An exposed β-strand edge offers backbone hydrogen bonds that water can satisfy too, so a binder must both pair with it and complement the charged, polar and nonpolar side chains around it. Such an edge was the site on the UPF0102 protein GCM10007876_37230 from Litoribrevibacter. All structures and binding effects here are model predictions, and experiments might show otherwise.

Target sequence: MKQHPRTLKSTKAIGDQFEAYAKNFLIKQGIKLLSSNFYAKSGEIDLIGKDGDILIFFEVRARSNIKHGRPEETVTPKKQMRIRRTASKFLQTNSKYQNTLCRFDVISIIYTDKDQTINWIKNAF

Starting 69-residue minibinder: MKKAIEKAKRTAKEVLEELKREGYEIKEFKPSLELEPSGKYLKLNMPAKARKDGKETEILIVRRIPIED

Here is the predicted structure of the unmutated complex.
């Protein structure tokens, strides 16, 4: 069993905190999480989960700055295409989901010491 | 503690109005308070269900409010 360093905070730890926050929120909403950080040649998908019989591919956006007044952002068509191709790869490697209805959602996060906001935009693209 | 609760109530009202100004159609807004384990902060949780730009959204806004002696 590997013993963890007891005190250090890093940039990776902050990024992991945003991911954990998104995951915990989605679990509380009843989402069954299937995968985190799924990678393929075409790109990556941040989170994959199920809401009942619907398979959801999540794009997670996080900011530590509240100066921007828009917690959700439109995913560019180019990014959408890469996400869709990567989702197709996930389906190819997980054949049990081949006939599952799919959806693409955005999770937008603002996270500071005092203020945290999650905005879950359904059917974002 | 009493000052922090009043600040929490004001904050919830301000957050709701800000969401409306940002173009959200608010369907549900259920603020709640809990005391953090340290005893030094109130955690104000503000889950909302809304619609914006034809899309359904679920929003959770959390603020930490110091309890001043």
């Amino acid at each position: 069993m590997k013993q963890h360093p007891r005190t250090l905070k890093s940039t990776k730890a902050i990024g992991d905190q945003f991911e954990a926050y998104a995951k915990n929120f989605l679990i509380k909403q009843g989402i069954k999480l299937l995968s985190s950080n799924f990678y393929a040649k075409s790109g990556e998908i941040d989170l994959i989960g199920k809401d009942g019989d619907i398979l959801i591919f999540f794009e997670v956006r996080a900011r530590s700055n509240i100066k921007h007044g828009r917690p959700e952002e439109t995913v560019t068509p180019k990014k959408q295409m890469r996400i869709r191709r990567t989702a197709s790869k996930f389906l190819q490697t997980n054949s049990k989901y081949q006939n599952t209805l799919c959806r693409f959602d955005v999770i937008s996060i603002i996270y500071t010491d005092k203020d945290q906001t999650i905005n879950w935009i359904k059917n974002a693209f | 503690m009493k000052k922090a609760i009043e600040k929490a109530k004001r904050t919830a009202k301000e957050v709701l109005e800000e969401l409306k100004r940002e173009g959200y159609e608010i369907k549900e807004f259920k603020p709640s308070l809990e005391l953090e384990p340290s005893g030094k902060y109130l955690k104000l949780n503000m889950p909302a269900k809304a619609r914006k730009d034809g899309k359904e959204t679920e929003i959770l806004i959390v603020r930490r409010i110091p309890i001043e002696d």

The binder's fourth strand lay antiparallel to the edge, with E56, E58, L60, V62 and R64 making backbone hydrogen bonds to target K122, W120, I118, Q116 and K114, respectively. Each candidate was made from the best design so far. Residues below belong to the binder unless assigned to the target.

K43Q+T57H was probably a better binder than the start, according to the prediction. On the fourth strand, T57 had rested against target I121. H57 kept that contact and also packed against and hydrogen-bonded to target N119, while L60 gained packing with target I118. Position 43, on the third strand, made no lasting contact in either form, so the longer reach of histidine was the likelier cause, though neither swap was tested alone. Both were carried forward.

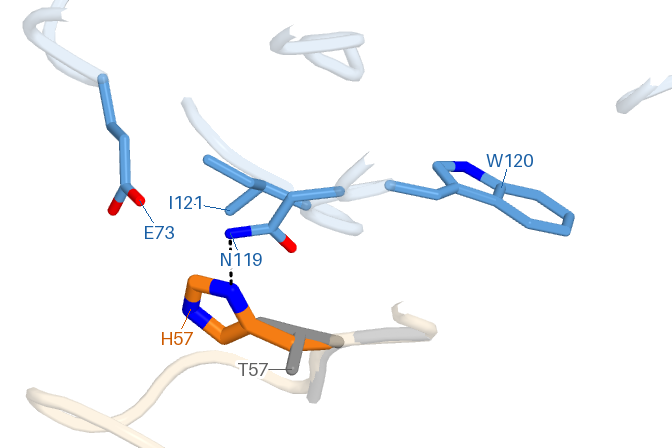
T57H beside target E73, N119, W120 and I121, with the old side chain gray, the new one orange and target residues blue. Here and below, any dashes link polar atoms that lie close in one sampled model; the text counts only contacts that most of the models share.

Next came E56F+I61S, which was predicted to hurt binding. E56 had paired with the backbone of target K122, whereas F56 only grazed target N123. Farther along the strand, S61 traded the isoleucine's packing against target T117 for a hydrogen bond to target N119. The binder sat differently, suggesting that the new bond could not replace the contacts that had aligned the strand.

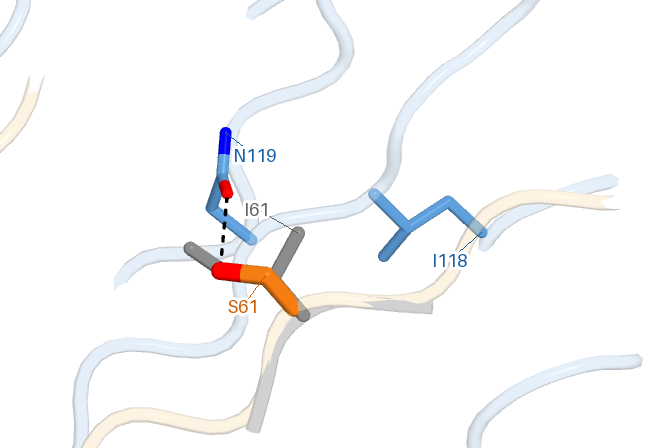
I61S near target I118 and N119, with the old binder laid onto the new pose.

L19K+H57Y strongly disfavored binding in the model, and the binder could not be placed reliably. Tyrosine may have been too bulky for the histidine's position beside target N119 and I121. L19, in the first helix, had no stable target contact, but a charge there could have disturbed the binder's own packing.

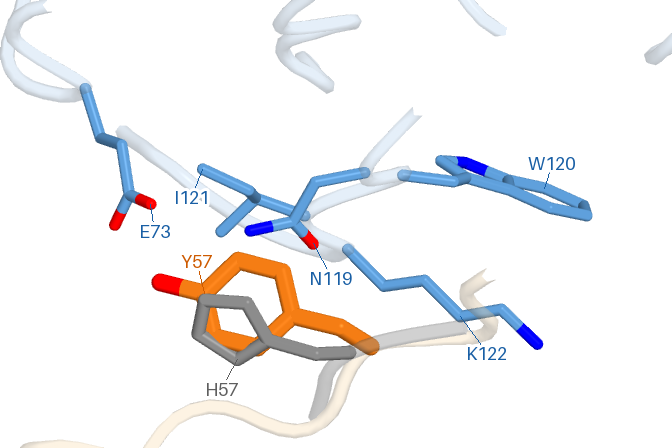
H57Y overlaid on the earlier pose, near target E73, N119 and I121.

The predicted affinity of H57L+L60Q was far lower than that of the best design so far, with no dependable binding geometry. Leucine could not reproduce the H57 side-chain hydrogen bond to target N119, and glutamine put a polar amide where L60 had met the nonpolar target residues F25 and I118. Either mismatch could have been responsible.

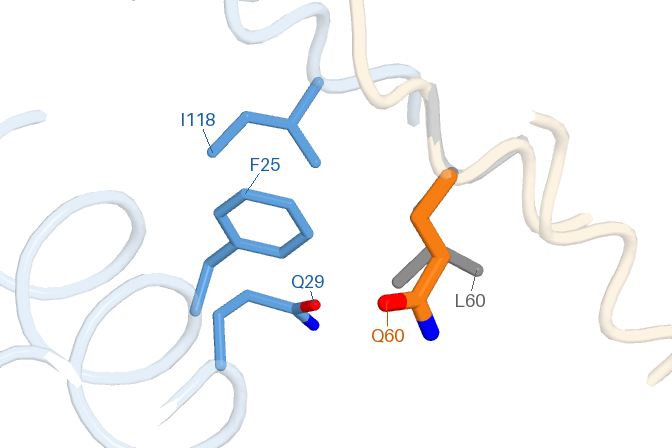
L60Q overlaid on the earlier pose, near target F25, Q29 and I118.

L19Y+R63H was expected to be a much worse binder, and its placement was uncertain. R63, on the fourth strand, had lain against target D115 and formed a salt bridge with it. Histidine, shorter and mostly uncharged, would be a poor substitute, although the larger ring at helix position 19 may also have contributed.

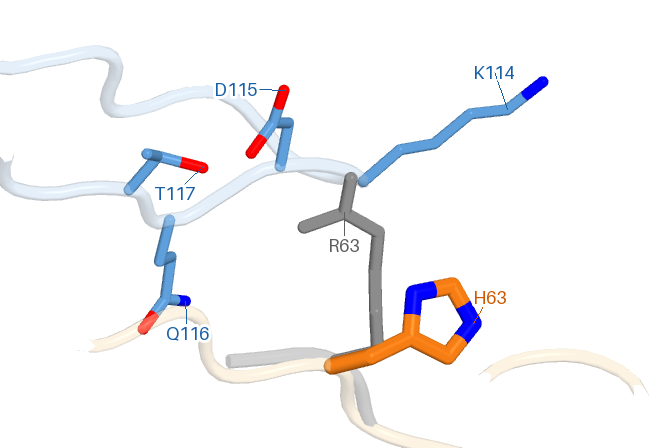
R63H overlaid on the earlier pose, near target K114, D115, Q116 and T117.

As for E22K+V62T, it weakened the modelled binding. E22 had reached from the first helix to form a salt bridge with target R70, while K22 found no lasting partner. T62 retained the backbone hydrogen bond to target Q116. The charge reversal was thus the more apparent explanation, but a cost from the more polar threonine could not be excluded.

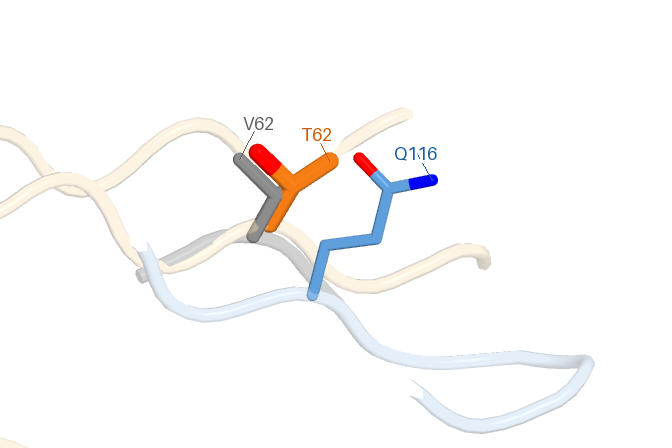
V62T beside target Q116.

E22R+R63K, within the binding region, was computed to disfavor binding strongly and gave no trustworthy complex. Arginine replaced the acidic partner of target R70 with a like charge. Lysine preserved the positive charge that had faced target D115, but may have lacked the reach and broad hydrogen-bonding head of arginine.

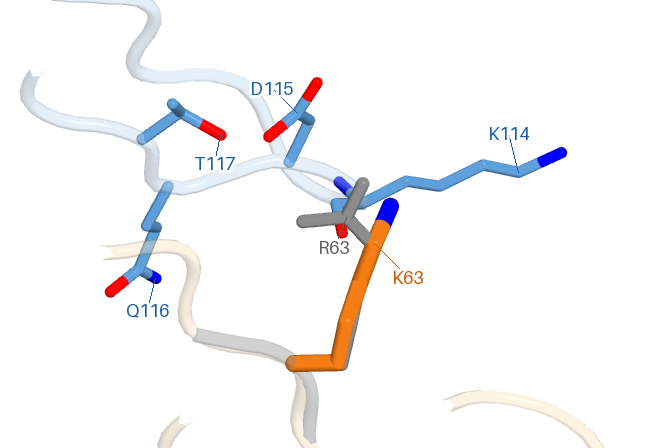
R63K overlaid on the earlier pose, near target K114, D115, Q116 and T117.

Seemingly, I59G+R63I had much lower affinity than the best design so far, in a prediction that left its position unresolved. Glycine removed the side chain that had leaned on target N119 and probably loosened the fourth strand. Isoleucine suits strands, but offered no charge to pair with target D115.

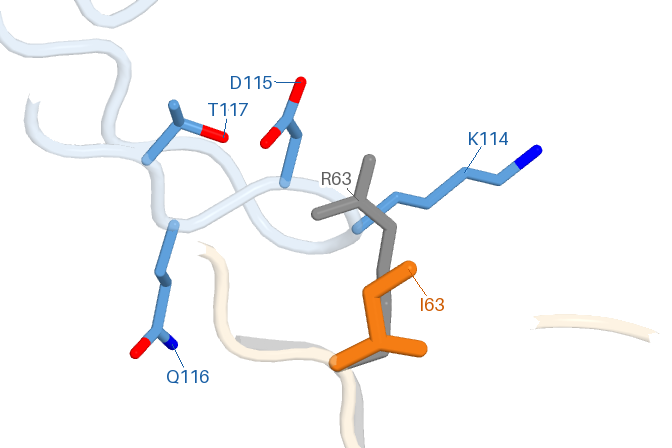
R63I overlaid on the earlier pose, near target K114, D115, Q116 and T117.

E56M+H57R was modelled as a far worse binder, without a reliable docked arrangement. E56 had bonded to target K122 through its backbone, which methionine could in principle also do. Suspicion therefore fell more on the long, charged arginine replacing the compact ring against target N119 and I121, though the effects were not separated.

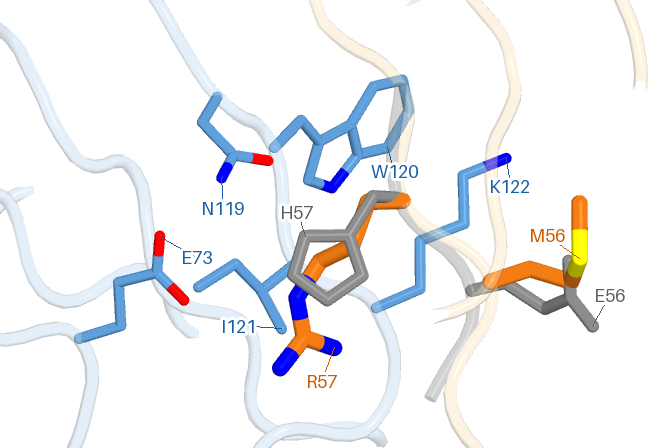
E56M+H57R overlaid on the earlier pose, near target E73, N119, I121 and K122.

The candidate E22D+R63Y severely hurt predicted binding, and no convincing complex emerged. Aspartate kept the negative charge but may have been too short to reach target R70, and tyrosine could not form a salt bridge with target D115. Both ion pairs may have been lost at once.

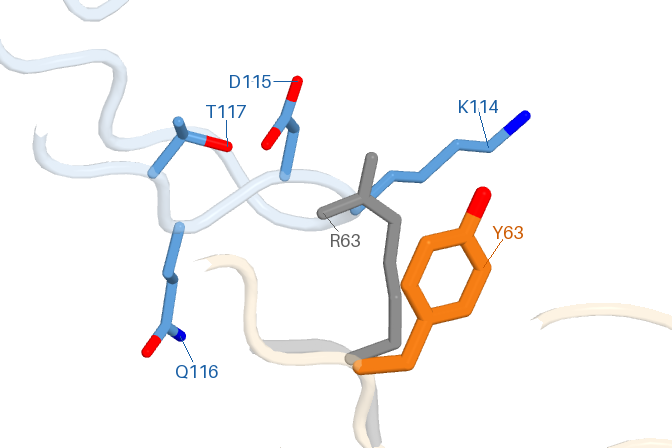
R63Y overlaid on the earlier pose, near target K114, D115, Q116 and T117.

H57Y+I59T, in the pairing strand, weighed heavily against binding in the model and left the binder's orientation in doubt. H57 and I59 had both contacted target N119. A larger ring at one position and a smaller, more polar side chain at the other plausibly spoiled their shared fit around it.

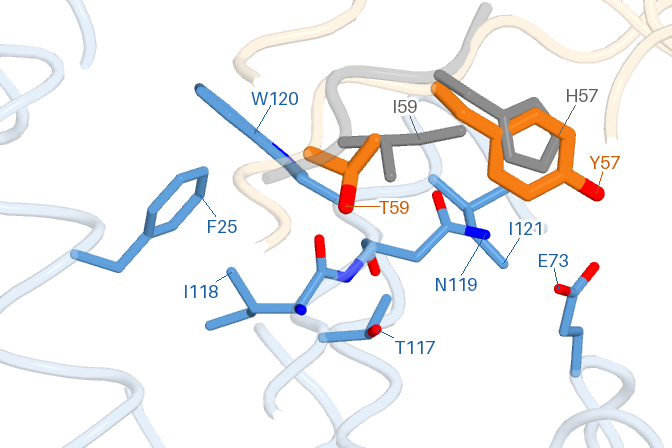
H57Y+I59T overlaid on the earlier pose, near target E73, T117, N119 and I121.

The computed affinity of Y24M+K55M was about the same as that of the best design so far. The loop residue Y24 had hydrogen-bonded to target E73 and N119, whereas M24 merely brushed the latter. On the fourth strand, M55 stayed against target I121 but lost the lysine's packing and hydrogen bond with target A124. These contacts appeared dispensable, or else methionine compensated for them. Neither swap was kept.

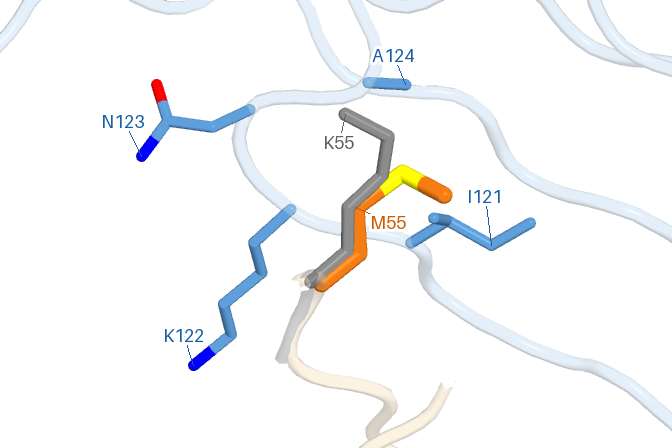
K55M beside target I121, K122, N123 and A124.

K55Y+E56M was, by prediction, a much worse binder. Y55 still lay against target I121 and A124, and M56 retained the backbone pairing with target K122. The hydrogen bonds from K55 to the target A124 backbone and from Y24 to target E73 disappeared, but the preceding candidate had lost both without evident cost. The contacts did not explain so large a decline.

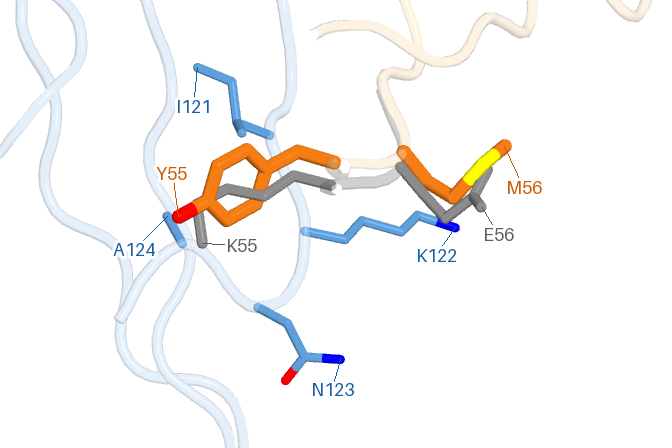
K55Y+E56M beside target I121, K122, N123 and A124.

In the case of K2E+P66K, predicted binding was essentially unchanged. Neither position 2 in the first helix nor position 66 in the fourth strand engaged the target consistently, before or after, which fitted the neutral result. The swaps were not retained.

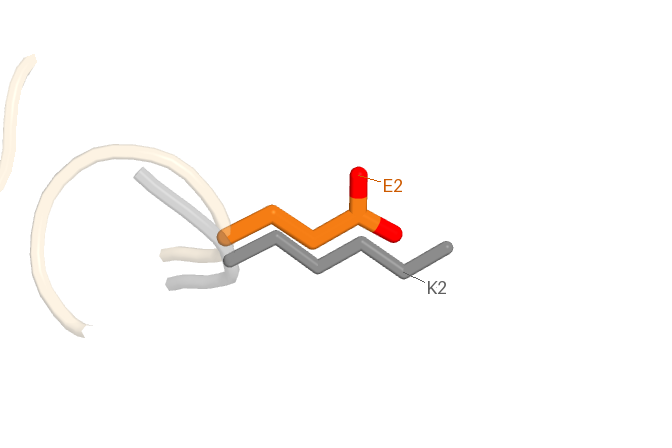
K2E, with no target residue close enough to be drawn.

H57Q+I59R at the interface strongly disfavored modelled binding. Q57 preserved the hydrogen bond to target N119 and the contact with target I121, but no longer packed against the former. R59 touched target T117 and N119 while bringing its positive charge close to target R70. Elsewhere, V62 gained packing with target Q116, and Y24 lost its hydrogen bonds to target E73 and N119. Charge repulsion was a plausible cause, perhaps compounded by loss of the histidine ring.

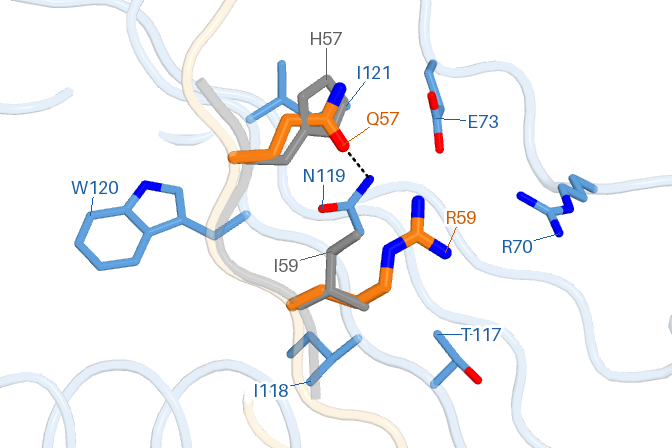
H57Q+I59R beside target R70, E73, T117, N119 and I121.

Compared with the best design so far, K55I+H57R had far lower expected affinity and could not be positioned with confidence. Isoleucine lacked the amino group with which K55 could bond to the target A124 backbone. Since methionine had been tolerated there, a poor fit of arginine beside target N119 and I121 seemed the likelier problem.

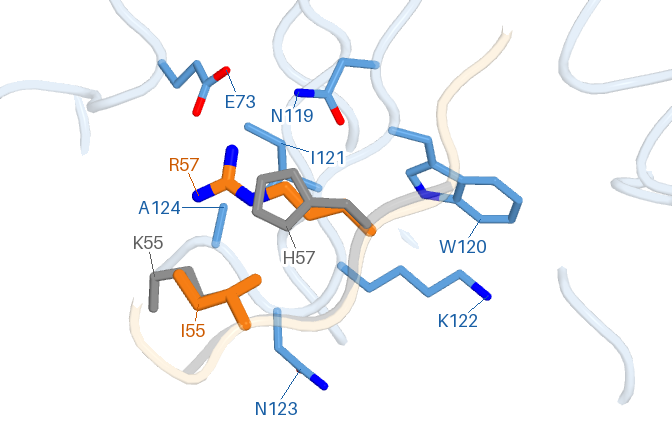
K55I+H57R overlaid on the earlier pose, near target E73, N119, I121 and A124.

K13E+V15K was probably a better binder, as judged by the prediction. Neither first-helix position had been in regular contact with the target, and E13 still was not, but K15 formed a salt bridge with target D115. R63 kept its own salt bridge to that aspartate while shifting its packing to target K114. I61 gained contact with target D115, and Y24 lost its hydrogen bond to target E73. The added ion pair was the most direct explanation, although an indirect contribution from E13 remained possible. Both swaps were carried forward.

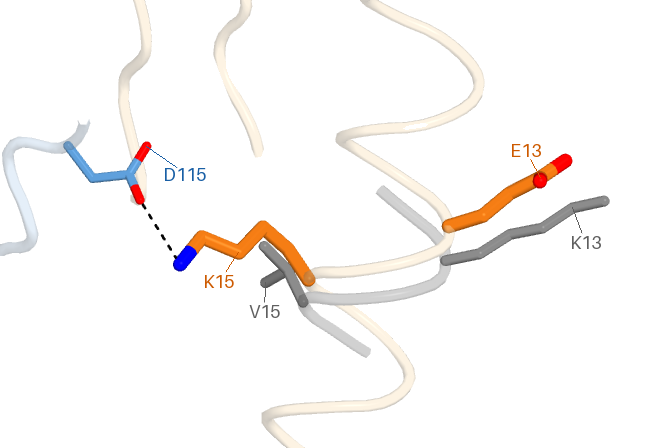
K13E+V15K, shown with target D115.

The overall best design was therefore K13E+V15K+K43Q+T57H. It had a confidently modelled interface and was predicted to bind far better than the start.

Final sequence: MKKAIEKAKRTAEEKLEELKREGYEIKEFKPSLELEPSGKYLQLNMPAKARKDGKEHEILIVRRIPIED

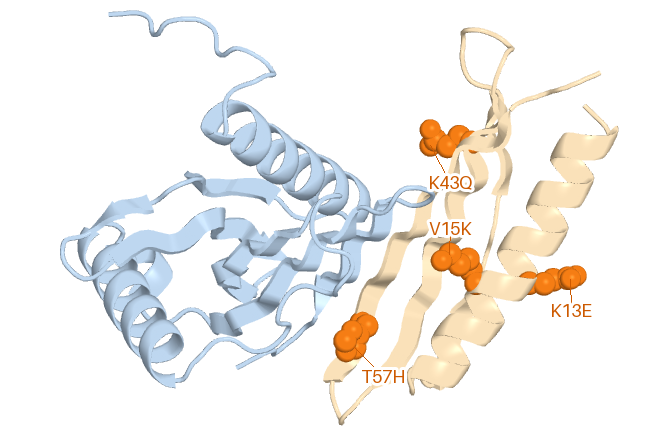
The final complex, with the target pale blue, the binder pale orange and side chains that differ from the start as orange spheres.

For this target, the predictions favored a strand paired through the backbones of positions 56, 58, 60 and 62, with side chains matched to each stretch of the edge. The preferred set had nonpolar L60 against target F25 and I118, I59 and I61 against target N119 and T117, acidic E58 by target W120 and K122, and a compact, hydrogen-bonding H57 at target N119 and I121. Complementary charges surrounded it, with E22 facing target R70 and both K15 and R63 facing target D115. Positions 24 and 55 together tolerated methionine.

The predictions disfavored candidates that replaced H57 or R63, shortened E22 or reversed its charge, put a positive charge near target R70, placed a large nonpolar residue at 56, or exchanged the nonpolar side chains at 59 to 62 for polar ones or glycine. Because all swaps came in pairs, these preferences for individual positions remain inferences.